# Fitting a minibinder to a phage tail assembly protein

How does a small helical protein cover a surface where oily side chains, alanines and glycines lie among acidic residues? That is the problem posed by this site on a phage tail assembly protein from Actinomycetes, where the binder meets several helices and their adjoining loops.

The target sequence, which may be one domain of the protein: MPEKTPQDRKAKDGGHRFTVGGKTYTLPAISEDAAAQIPGGYMYDAAMKPDDDMAQLRLAFATLEAAKPSPAALTALKSLPAPQMLEVIGAWMGESSGSSD

The starting binder, 87 residues long: SVEEVMEALMRLMERKEELMAKLFEKYGNDPVFRAADEKISESFERRVKEEPPTEEALTGLMIGLVGDMLVLKLIVKLREKEERKRQ

This is the structural model for those sequences.
Amino acid sequence: MPEKTPQDRKAKDGGHRFTVGGKTYTLPAISEDAAAQIPGGYMYDAAMKPDDDMAQLRLAFATLEAAKPSPAALTALKSLPAPQMLEVIGAWMGESSGSSD
Amino acid sequence: SVEEVMEALMRLMERKEELMAKLFEKYGNDPVFRAADEKISESFERRVKEEPPTEEALTGLMIGLVGDMLVLKLIVKLREKEERKRQ
């Protein structure tokens, strides 16, 4: 595989990899069944209250919990400063449904 | 620092643009998809105009972008599940 192609090839394992303190962790892709278990009220509040940061964060952590990351991955994610944590979550959403392209 | 948060925000905006490009091909005319994106975009634009560029305000903008991406992605996941149930 060419080293110069997009790095999305590492996402072929069905999740998003991220690094904290030199160690690599994975946020698993969220399945359709797991997504269906997220409280509909959290989705509604996040969509209808865009100025309410707590509604957005509540949805984010409910989605993470539904994906069932390892305790080590979740701990590592929570150890990041908020902007870095948010960037990892955003990348996870952009990559998690991307099959090996 | 404010610069570090601004750089992270800009990268997150690029991520959202990439996600939207993928989703818009199939769901760009879905009224629930569009309504959710429009509400969060209106909030984002207002906050950019009205809030100072502090670490806290910029982090709040990032929270909004992540929330938008989550809402849109989950709408798509649920739509895909319903399509399979009909088949």
């Amino acid at each position: 595989m060419p080293e110069k192609t997009p790095q999305d090839r590492k996402a072929k394992d069905g999740g998003h990899r991220f690094t904290v303190g030199g160690k690599t962790y994975t946020l698993p892709a969220i399945s359709e069944d797991a997504a269906a278990q997220i409280p509909g009220g959290y989705m509604y509040d996040a969509a209808m209250k865009p100025d309410d940061d707590m509604a957005q964060l509540r949805l984010a952590f409910a989605t993470l919990e539904a994906a069932k990351p390892s305790p080590a991955a979740l701990t590592a994610l929570k150890s990041l400063p908020a902007p870095q944590m948010l960037e990892v979550i955003g990348a996870w959403m952009g990559e998690s449904s991307g099959s090996s392209d | 620092s404010v610069e570090e948060v601004m750089e992270a925000l800009m990268r997150l905006m690029e991520r959202k643009e990439e996600l939207m490009a993928k989703l818009f091909e199939k769901y760009g005319n879905d009224p629930v998809f569009r309504a959710a994106d429009e509400k969060i975009s209106e909030s984002f634009e207002r906050r950019v105009k009205e809030e100072p560029p502090t670490e806290e305000a910029l982090t709040g903008l990032m929270i909004g972008l992540v929330g938008d991406m989550l809402v849109l992605k989950l709408i798509v996941k649920l739509r895909e599940k319903e399509e399979r149930k009909r088949q």

All structures and changes in binding described here are computed, not measured. Each design is made from the current lead, the best so far, and compared with it. Replacements are always in the binder.

## Along helix 3

What happens with V to I at position 66, in the middle of the interface? The replacement is predicted to be damaging. Isoleucine touches target L86 and I89 just as valine does, but farther along the helix, binder L74 and L78 lose contact with target L59 and M43. The extra bulk may shift how the helix sits.

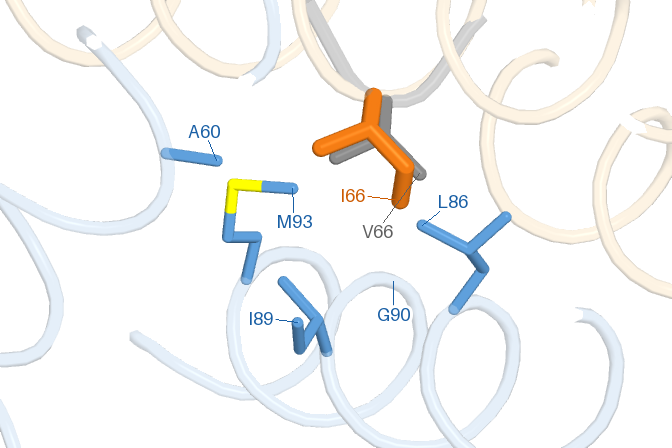
V to I at position 66, with the old side chain gray, the new one orange and target residues, including L86 and I89, blue. Dashes in these pictures mark polar contacts in a single prediction; the text follows the consensus of the predictions, so the two can differ.

And V to L at position 66? This is a far poorer predicted binder, so V66 stays. Leucine keeps target I89 and reaches A60 and M93, but gives up L86. Since both larger side chains do worse, the space seems sized for valine.

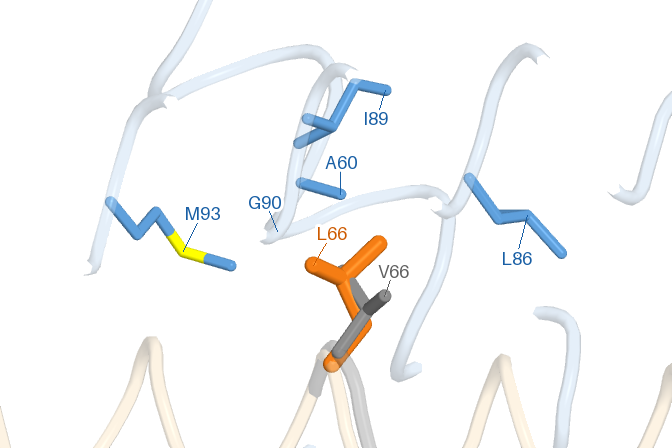
V to L at position 66, among target A60, L86, I89 and M93.

What about K to L at position 77, toward the end of the helix? It is predicted to be advantageous, and this design becomes the current lead. Lysine touches target A35 and hydrogen-bonds to the backbone of I30. Leucine loses that bond but rests against E32 and A35, while binder L78 and K81 gain contact with target A35 and A36. A closer nonpolar fit plausibly outweighs the lost bond.

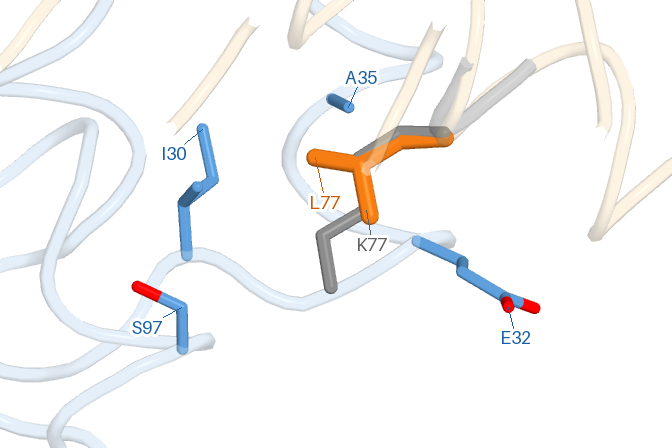
K to L at position 77, near target I30, E32 and A35.

How does M to E at position 62 fare? The result is a poorer predicted binder. Glutamate keeps methionine's contacts with target P83 and L86, and adds a hydrogen bond to the backbone of E87. That probably cannot repay the cost of placing a negative charge against nonpolar residues and beside another acid.

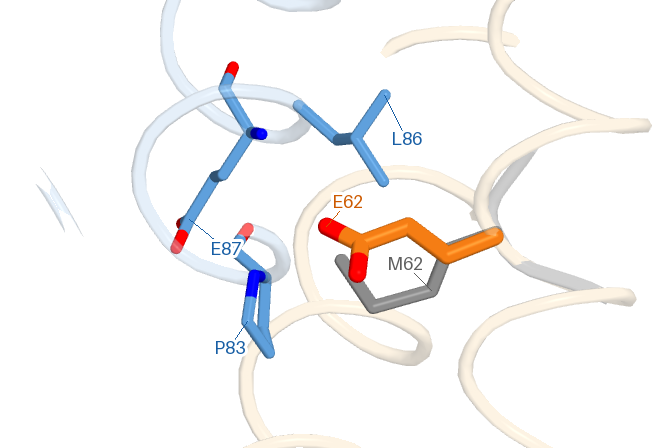
M to E at position 62, beside target P83, L86 and E87.

## Helices 1 and 2

Does K to R at position 39, in helix 2, matter? It is predicted to be tolerated, with no real gain, so the current lead stands. Lysine lies against target M48, and arginine also reaches P50. Either long, positive side chain appears to serve.

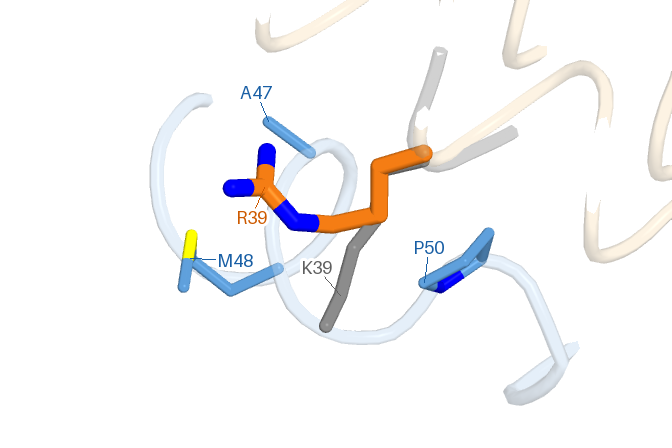
K to R at position 39, with target A47, M48 and P50.

What follows from M to A at position 6, in helix 1? Predicted binding is essentially unchanged, and the replacement is not kept. Neither residue makes lasting contact with the target, which likely explains the indifference.

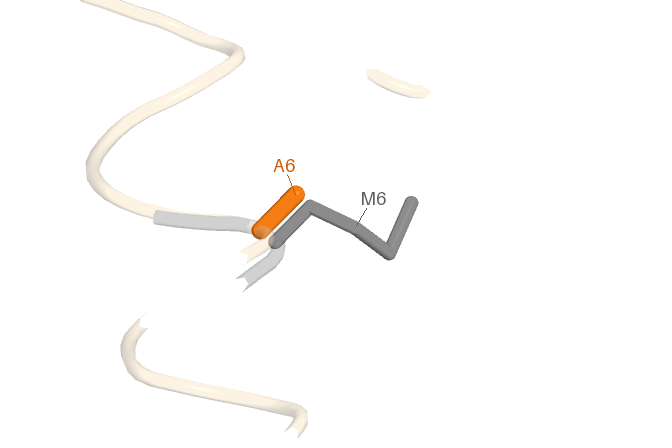
M to A at position 6, with no target residue close enough to be drawn.

What if L to H at position 12 comes with I to L at position 40? Together they are predicted to be severely damaging. In helix 1, L12 sits against target G90, whereas histidine only grazes L86, E87 and G90. In helix 2, leucine firms up a faint contact with target P50. Glycine leaves a shallow patch that a polar ring may cover poorly, but this design cannot separate the two replacements.

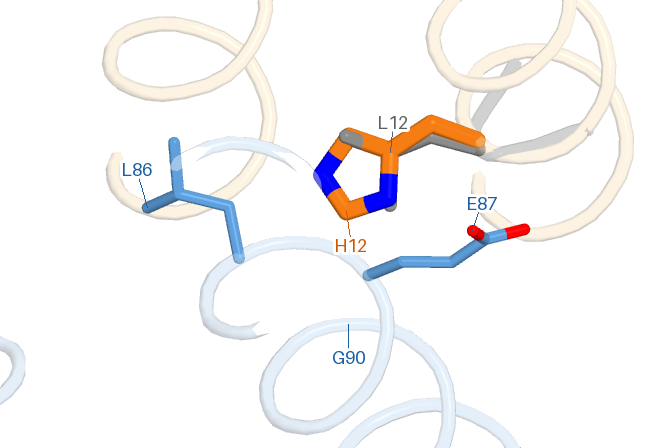
L to H at position 12, facing target L86, E87 and G90.

## Around the edges of the site

What comes of pairing K to R at position 39 with K to L at position 73, in helix 3? The pair is predicted to be tolerated, leaving the current lead in place. Arginine again adds target P50. Leucine keeps target M93 and trades S96 for S97, while binder L12 slips away from G90. Lysine's charge at 73 seems dispensable, at least in this pairing.

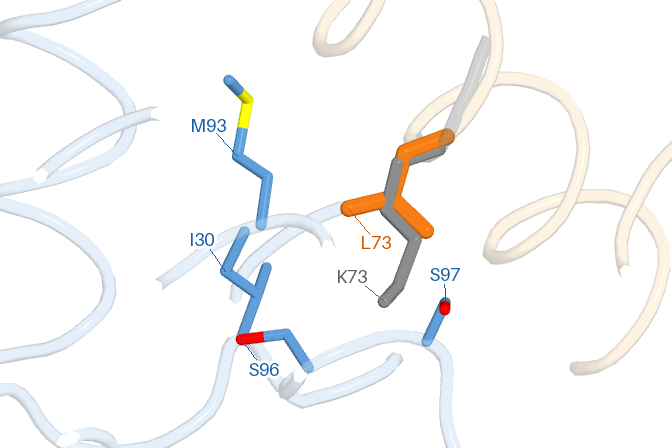
K to L at position 73, near target M93, S96 and S97.

What would you expect of E to P at position 80, late in helix 3? It gives a poorer predicted binder. Glutamate sits near the like charge of target E32, and proline, which only brushes E32, removes that repulsion. But binder L77 and K81 lose contact with E32, and K81 loses its salt bridge to target D33. Proline lacks the backbone hydrogen that helices rely on, so it probably distorts this stretch.

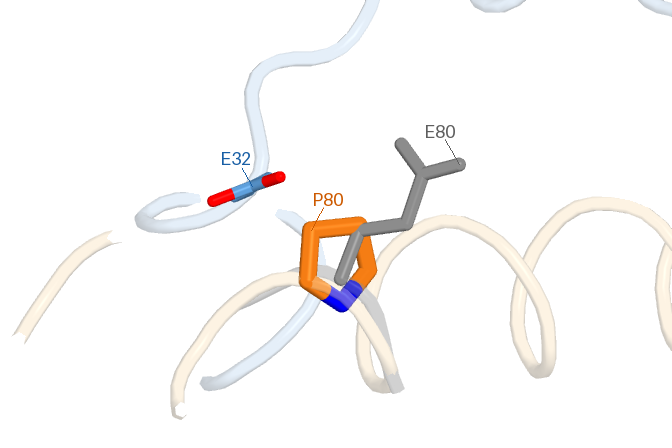
E to P at position 80, beside target E32.

How about R to N at position 47, in helix 2? The prediction is that it is damaging. Arginine forms a salt bridge with target D53, while the shorter, neutral asparagine hydrogen-bonds to D51 instead. This acidic patch seems to favor reach and positive charge.

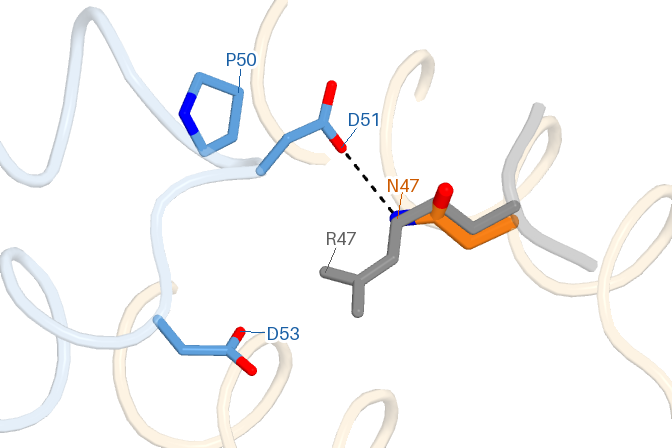
R to N at position 47, with target P50, D51 and D53.

Back in helix 1, what does L to F at position 12 do? It makes a much poorer predicted binder. The ring keeps target G90 and adds E87, yet binder V66 and L78 lose contact with target I89 and A35. With both histidine and phenylalanine appearing in much poorer designs, a reasonable inference is that rigid rings fit badly here.

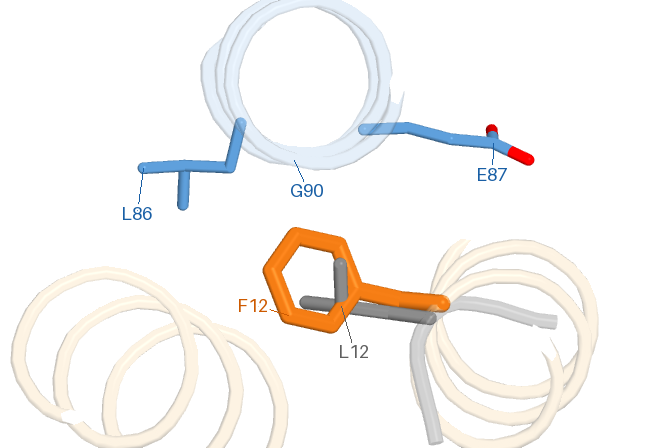
L to F at position 12, facing target L86, E87 and G90.

## Across helices 2 and 3

What happens when A to V at position 36 joins T to I at position 59? The combination is predicted to be advantageous, and both replacements enter the current lead. In helix 2, valine settles against target A47, which alanine scarcely reaches. In helix 3, isoleucine engages target P83, where threonine only skims A82, P83 and L86. Better filling of nonpolar gaps is the likely reason, though neither replacement can be credited alone.

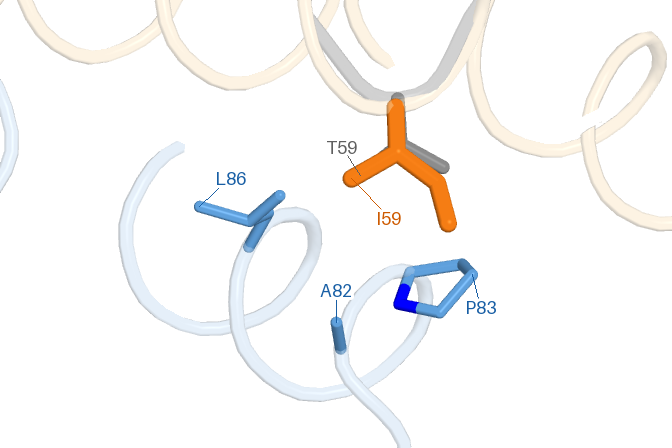
T to I at position 59, near target A82, P83 and L86.

And I to K at position 40? This is a better predicted binder and takes over as the current lead. Isoleucine makes only glancing contact with target P50. Lysine hydrogen-bonds to Q56 and to the backbone of A46, suggesting that its long, amine-tipped chain finds polar partners that neither isoleucine nor leucine can use.

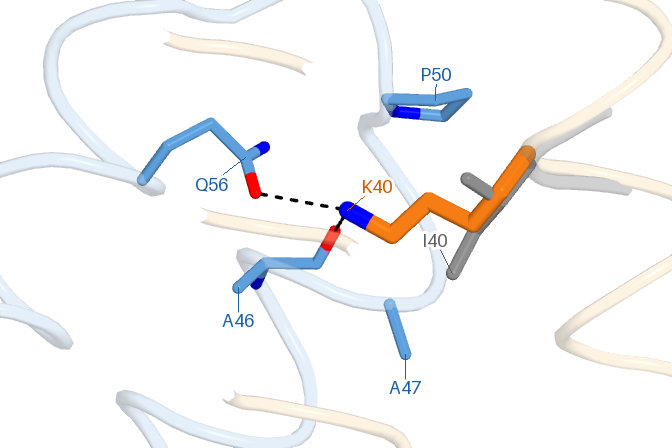
I to K at position 40, among target A46, A47, P50 and Q56.

Where do R to K at position 46 and L to M at position 77 leave us? Predicted binding stays about level, and neither is carried forward. Lysine loses arginine's salt bridge to target D51, while methionine extends leucine's contact with A35 to I30, S31 and E32. A loss and a gain may cancel, or both may be small.

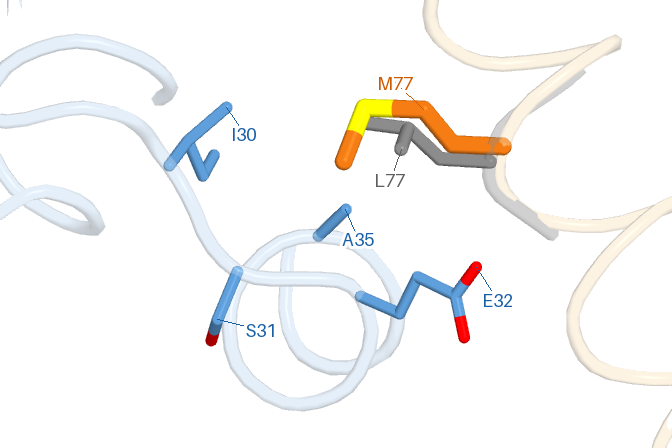
L to M at position 77, with target I30, S31, E32 and A35.

What of V to I at position 71, in helix 3? It is predicted to be tolerated, and the current lead keeps valine. Valine touches target A46 and A47; isoleucine keeps A47 and exchanges A46 for M43 and L59. Unlike position 66, this spot apparently has room for another carbon.

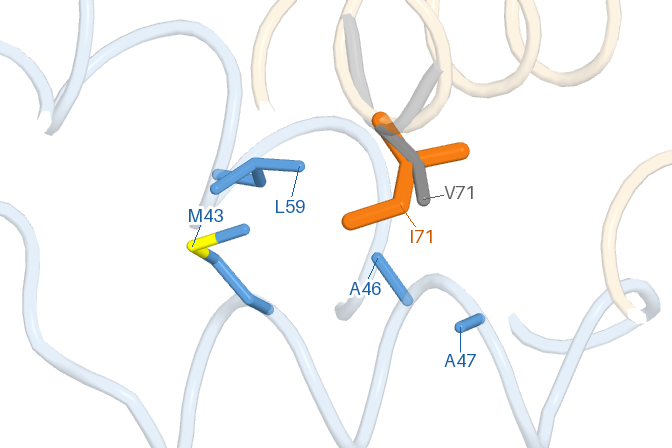
V to I at position 71, among target M43, A46, A47 and L59.

How does R to F at position 47 fare alongside R to V at position 84? The design is a far poorer predicted binder and is set aside. The salt bridges to target D53 and E32 vanish, and neither new side chain holds on to the target. Binder K40 also loses its hydrogen bond to target A46. The blame cannot be divided, although the earlier asparagine design suggests that losing R47 contributes.

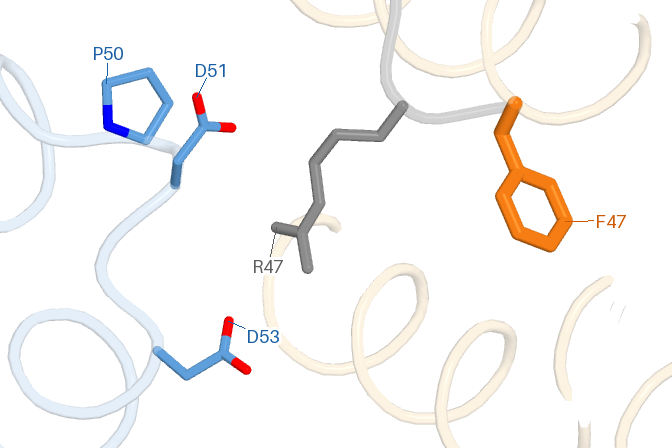
R to F at position 47, near target P50, D51 and D53.

## The whole interface

The best design carries A to V at position 36, I to K at position 40, T to I at position 59 and K to L at position 77. It is a far better predicted binder than the start, and its interface is modelled with confidence.

Its sequence: SVEEVMEALMRLMERKEELMAKLFEKYGNDPVFRAVDEKKSESFERRVKEEPPTEEALIGLMIGLVGDMLVLKLIVLLREKEERKRQ

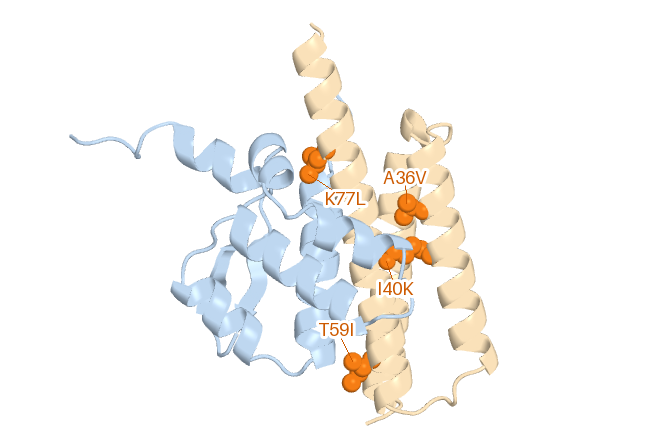
The final complex, with the target pale blue, the binder pale orange and the side chains that differ from the start as orange spheres.

So what does this target want? The predictions favor a nonpolar face on binder helix 3, built from M62, V66, V71 and L77 together with the untested I63, M69, L70, L74 and L78. Position 66 does best with compact valine, position 71 accepts valine or isoleucine, and position 77 prefers leucine to lysine. Binder V36 and I59, favored as a pair, extend the nonpolar coverage, and leucine remains the best residue tried at 12.

Around that face, the predictions favor long, positive side chains with specific partners: binder K40 for target Q56 and the A46 backbone, and binder R47 for target D53. Binder R46, K81 and R84 also form modelled salt bridges, though their individual worth is not isolated. The things to avoid are extra bulk at 66, rings at 12, an acid at 62, proline at 80 and loss of the positive charge at 47.